A proline in a glycine-rich loop marks the binding site on the target, a YCII-related domain-containing protein from Planomonospora. The starting binder, an antibody Fv, meets this loop with both chains and reaches hydrophobic and basic residues nearby.

Target sequence: MLAYPVSTPQGPPRIWAVILNELVLAGRPCADWWQLYRPRFETSGQVTVLGSGVPGDLIQLGPYDRETADFIRGHLIEHDVPQGAVKIRRWKAKP

Starting binder: VH: QVQLVQSGPEVKKPGTSMKISCKASGFTTNDVVVQWVRQARGQRLEWIGWILLNNGKTNYAQKFQERVTITRDMSTSTAYMELSSLRSEDTAVYYCAAADLLDFERAYWGQGTLVTVSS VL: DIQMTQSPSSLSASVGDRVTITCRASQSNGRTANWYQQKPGRAPKLLIYADDDLGSGVPSRFSGSGSGTDFTLTISSLQPEDFATYYCQQSSIYGSTFGQGTKLEIK

All structures and outcomes here are computed, and none is confirmed by experiment. Numbering runs sequentially along each chain, without an antibody scheme. Binder residues are marked heavy or light, and unmarked residues belong to the target.

## Step 1: light 30 and 93

Light G30L/I93R replaces a glycine that grazes V49 and K94 and an isoleucine resting on L23 and G56. As modeled, the pair appears to leave binding unaffected and is not kept. Light L30 remains peripheral, while light R93 forms a salt bridge with E22 but leaves L23, possibly an even trade.

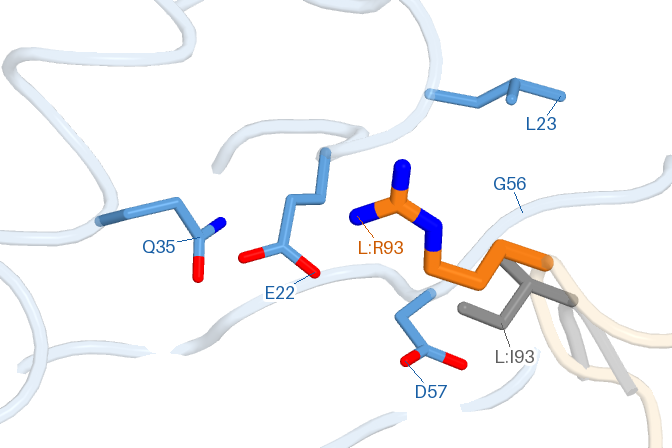
Light I93R near target E22, L23, G56 and D57, with the old side chain gray, the new one orange and target residues blue. Each close-up shows one of several predicted models, with close polar atoms joined by dashes; the discussion ignores those that don't recur across predictions.

## Step 2: heavy 35 and 101

Heavy Q35Y/L101V alters a glutamine against P55 and a leucine against L23 and V24. The replacements spare predicted affinity and are set aside. Those contacts persist, which may explain the tolerance, and a new hydrogen bond from heavy Y35 to the G53 backbone brings no evident net gain.

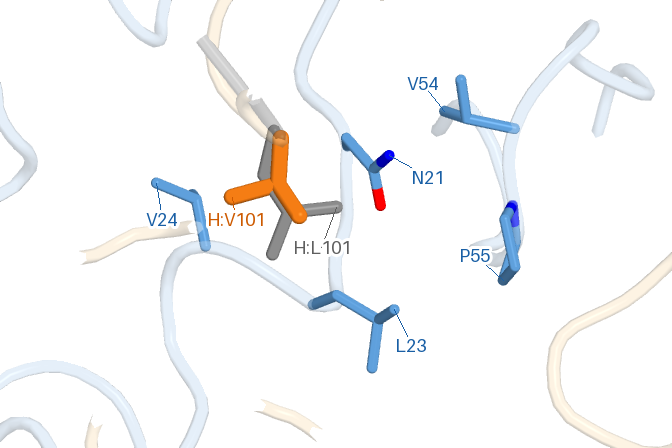
Heavy L101V beside target N21, L23 and V24.

## Step 3: heavy 99 and light 32

Heavy A99K/light T32E changes an alanine touching V54 and a threonine that contacts L50 and K94 and hydrogen-bonds to the G51 backbone. The pair is predicted to weaken binding and is dropped. No reliable bound arrangement emerges, so the new contacts are unknown. Long, charged side chains may fit poorly so close to the loop.

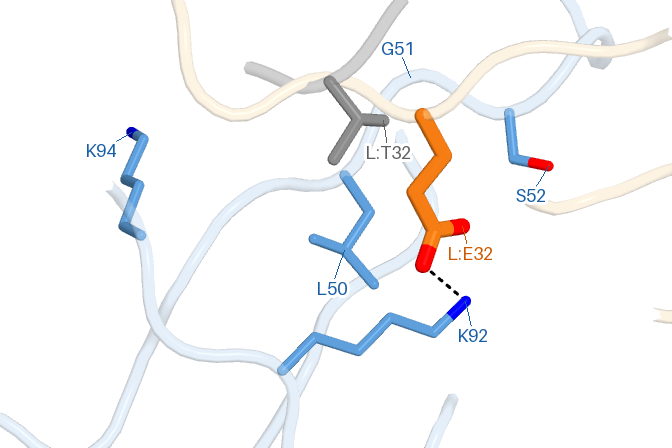
Light T32E beside target L50, G51 and K94.

## Step 4: heavy 53 and 104

Heavy L53M/F104E replaces a leucine with no lasting contact and a phenylalanine lying against I19, L58, K87 and R89. The variant shows essentially unchanged computed binding and is not retained. Heavy M53 stays unengaged. Heavy E104 keeps L58, forms salt bridges with K87 and R89, and makes a backbone hydrogen bond with G53, perhaps offsetting the lost aromatic packing.

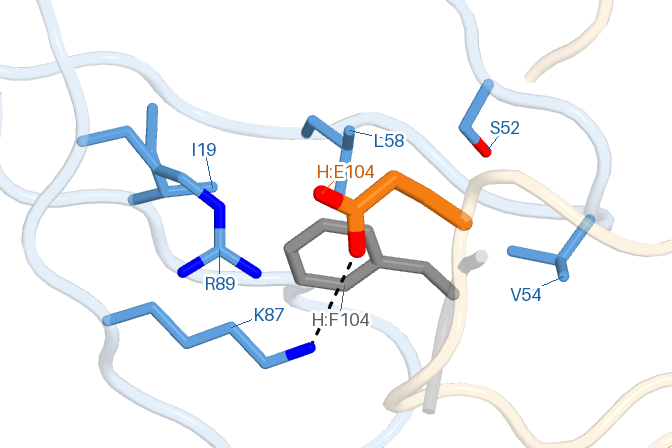
Heavy F104E among target I19, L58, K87 and R89.

## Step 5: heavy 102 and light 91

Heavy L102E/light S91T alters a leucine touching V24, G84 and A85 and a serine skimming the glycine-rich loop. With both in place, predicted affinity rises, making this the best design so far. Heavy E102 retains G84 and A85 and gains a backbone-mediated hydrogen bond with K87, while heavy D31 picks up V24. Light T91 only brushes D57. Glutamate plausibly suits this basic neighborhood, although neither replacement is tested alone.

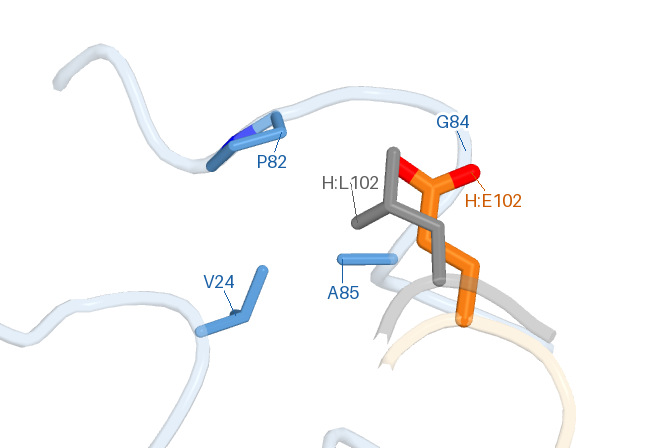
Heavy L102E near target V24, P82, G84 and A85.

## Step 6: heavy 57 and 99, light 55

In heavy K57I/heavy A99V/light G55A, the original lysine touches A26, the alanine touches V54, and the glycine has no regular partner. Recognition of the target is expected to deteriorate, and the set is discarded. The A26 and V54 contacts survive, but light A50 loses a backbone hydrogen bond with K92. Crowding at heavy 99 would fit both this result and step 3, though the contacts do not establish it.

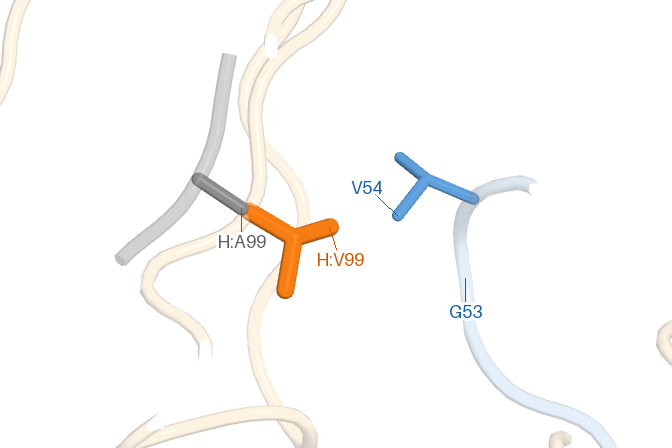
Heavy A99V beside target G53 and V54.

## Step 7: heavy 101 and 104

Heavy L101F/F104V changes the leucine on L23 and V24 and the phenylalanine now on I19, L20, L58 and K87. In the model, this appears to impair binding severely, and it is rejected. The binder cannot be placed with confidence. One possibility is that the ring overfills the first site while valine underfills the second.

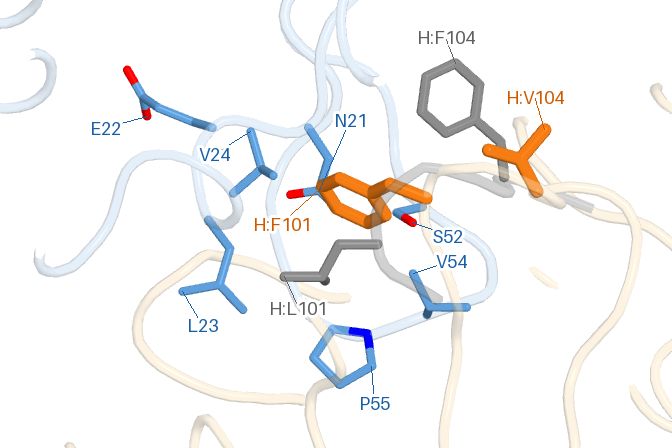
Heavy L101F/F104V laid onto the earlier design's pose, near target L23, V24, V54 and P55.

## Step 8: heavy 30, 31 and 33

Heavy N30K/D31N/V33A replaces an unengaged asparagine, an aspartate that touches V24 and pairs with R28, and a valine against P55. The replacements compromise predicted affinity and are not kept. Heavy K30 finds no partner, heavy N31 holds R28 by a hydrogen bond alone, and heavy A33 still reaches P55. Losing the salt bridge and some hydrophobic bulk probably outweighs a new contact between light R31 and V49.

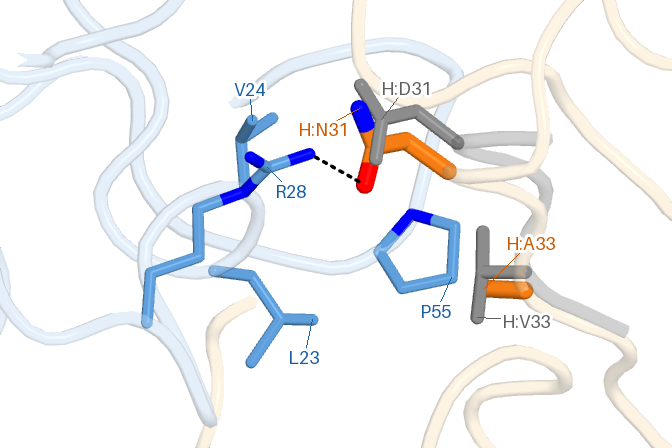
Heavy D31N/V33A near target L23, V24, R28 and P55.

## Step 9: heavy 105 and light 51

Heavy E105D/light D51G shortens a glutamate with no stable contact and removes an aspartate salt-bridged to K94. The pair is predicted to strengthen binding and becomes the best design so far. Neither new residue steadily engages the target, but light A50 gains a backbone-to-backbone hydrogen bond with G51, and light R31 reaches V49. Glycine may let the light chain settle against the target loop, although its contribution is not isolated.

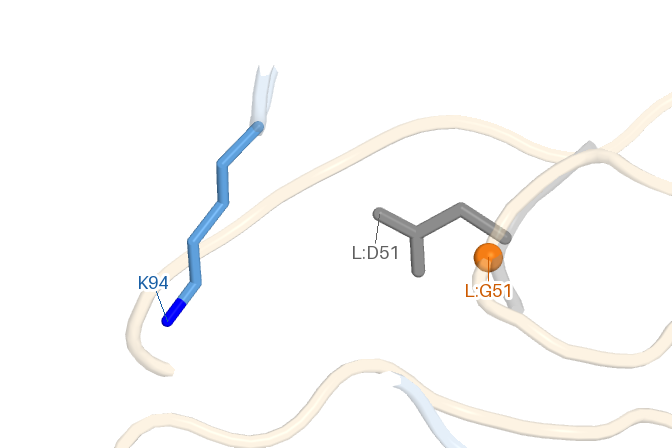
Light D51G beside target K94.

## Step 10: heavy 32 and light 30

Heavy V32I/light G30D changes a valine without a target partner and the glycine that brushes V49 and K94. The variant shows about the same modeled binding and is set aside. Heavy I32 remains unengaged, while light D30 gains a salt bridge and a backbone hydrogen bond with K94. Such pairing may barely repay the cost of displacing water from the charges.

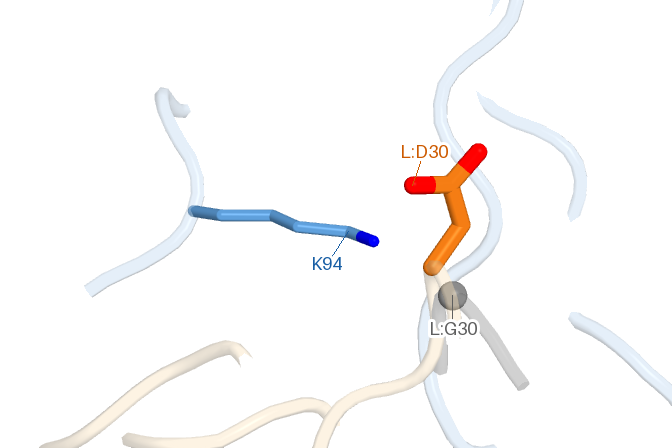
Light G30D beside target K94.

## Step 11: heavy 55 and 104, light 30

In heavy N55I/heavy F104I/light G30P, the original asparagine hydrogen-bonds to the A26 backbone, and the glycine grazes V49 and K94. The phenylalanine contacts I19, L58 and K87 and shares a backbone hydrogen bond with G53. With these replacements, computed affinity rises, and all are carried forward. Heavy I55 rests on A26, heavy I104 lies against L58 and R89, and light P30 skims V49. Light Y49 loses its G53 contact, and light A50 its hydrogen bond with K92. Better hydrophobic fit or a loop stiffened by proline could outweigh those losses.

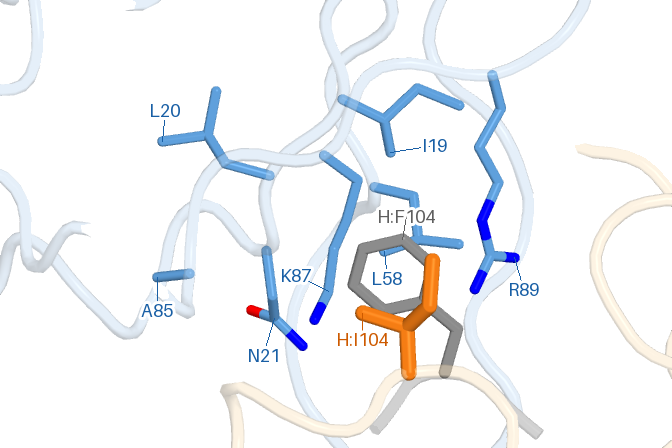
Heavy F104I among target I19, L58, K87 and R89.

## Step 12: heavy 35 and light 55

Heavy Q35W/light G55A replaces the glutamine on P55 and a glycine with no steady partner. Recognition is expected to improve, and this becomes the best design so far. Heavy W35 spans V54 and P55, heavy W47 joins it at P55, and light N34 closes on G51 and G53. Light A55 stays unengaged, so tighter enclosure of the loop by the broad indole ring is the likelier, though unproven, explanation.

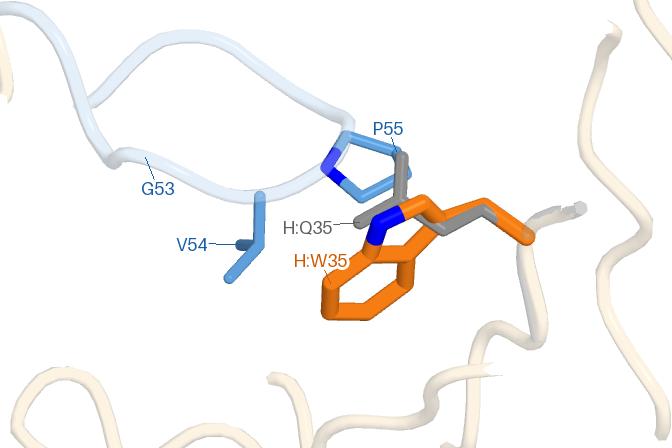
Heavy Q35W beside target G53, V54 and P55.

## Step 13: heavy 52 and light 49

Heavy L52S/light Y49W alters a leucine on L23 and a tyrosine that touches S52 and L58 and hydrogen-bonds to R89. As modeled, the pair appears to impair binding greatly and is dropped. Heavy S52 leaves the target, light W49 retains only L58, and heavy D31 loses V24. Both the lost hydrophobic cover and the missing tyrosine hydroxyl may contribute.

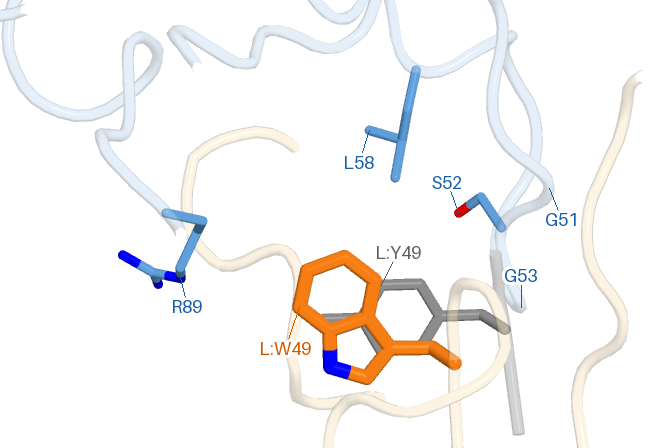
Light Y49W near target S52, L58 and R89.

## Step 14: heavy 101 and light 49

Heavy L101A/light Y49D changes the leucine covering N21, L23 and V24 and the same tyrosine at S52, L58 and R89. The replacements sharply compromise predicted affinity and are rejected. Heavy A101 reaches only V24. Light D49 hydrogen-bonds to S52 and the G53 backbone but loses L58 and R89. Neighboring contacts are both gained and lost, and the rearrangement apparently cannot make up for the missing bulk.

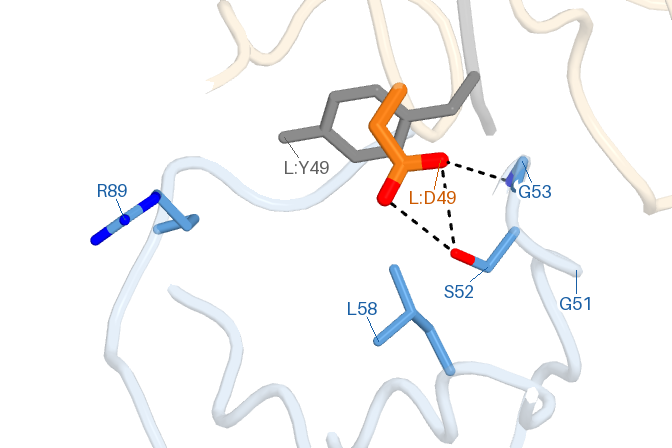
Light Y49D near target S52, G53, L58 and R89.

## Step 15: heavy 35 and 105

Heavy W35L/D105Q replaces the tryptophan over V54 and P55 and an aspartate that by now forms a salt bridge with R89. The pair is predicted to weaken binding markedly and is not kept. Heavy L35 touches only P55, and heavy Q105 disengages. Heavy W47 slips off P55, heavy D31 leaves V24, and light N34 loses its packing against G53. A looser grip on the loop and the lost charge pair are both plausible causes.

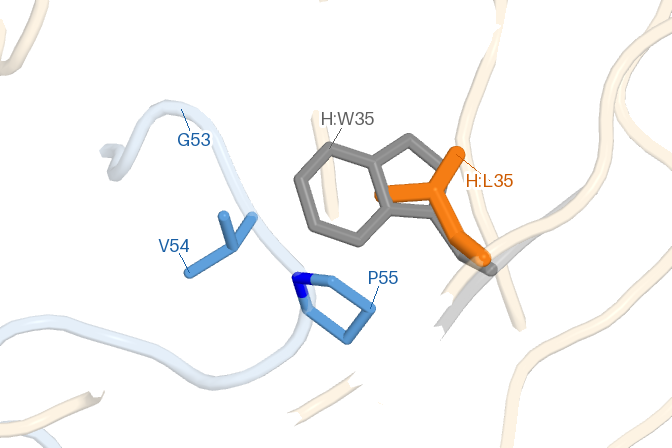
Heavy W35L beside target G53, V54 and P55.

## The final design and the target's preferences

The best design overall comes from step 12 and carries heavy Q35W/N55I/L102E/F104I/E105D and light G30P/D51G/G55A/S91T. It is predicted to bind far better than the start, with a confidently modeled interface.

Final binder: VH: QVQLVQSGPEVKKPGTSMKISCKASGFTTNDVVVWWVRQARGQRLEWIGWILLNIGKTNYAQKFQERVTITRDMSTSTAYMELSSLRSEDTAVYYCAAADLEDIDRAYWGQGTLVTVSS VL: DIQMTQSPSSLSASVGDRVTITCRASQSNPRTANWYQQKPGRAPKLLIYAGDDLASGVPSRFSGSGSGTDFTLTISSLQPEDFATYYCQQTSIYGSTFGQGTKLEIK

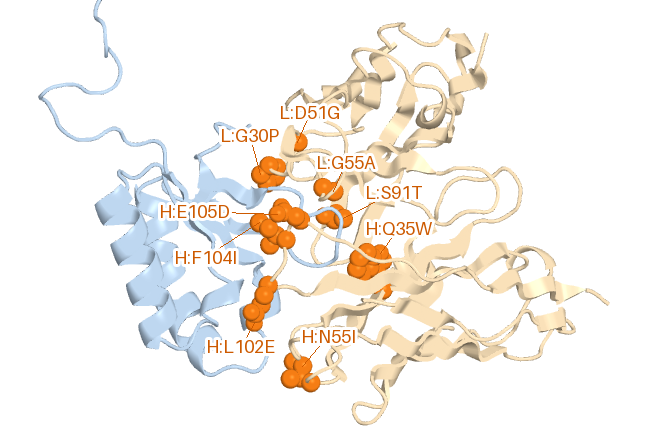
The final complex, with the target pale blue, the binder pale orange and side chains that differ from the start as orange spheres.

Because replacements are always tested in groups, preferences at single positions are inferences. The predictions favor enclosing V54 and P55 with tryptophans at heavy 35, 47 and 50, valine at heavy 33 and a small alanine at heavy 99. Light T32, N34, Y36 and A50 hydrogen-bond to the same loop's backbone, possibly helped by glycine at light 51. Aliphatic side chains at heavy 52, 55 and 101 suit the patch formed by L23, V24 and A26, while heavy I104 and light Y49 cover L58 and engage R89.

Around this core, the predictions favor acidic residues facing basic ones: heavy D31 at R28, heavy E102 near K87, heavy D105 at R89, and light D52 and D53 at K92. New salt bridges to E22 or K94 bring no evident gain. The changes to avoid, on these predictions, are enlarging heavy 99, placing a charge at light 32, neutralizing heavy 31 or 105, shrinking heavy 35 or 52, moving heavy 101 far from leucine in size, and replacing light Y49.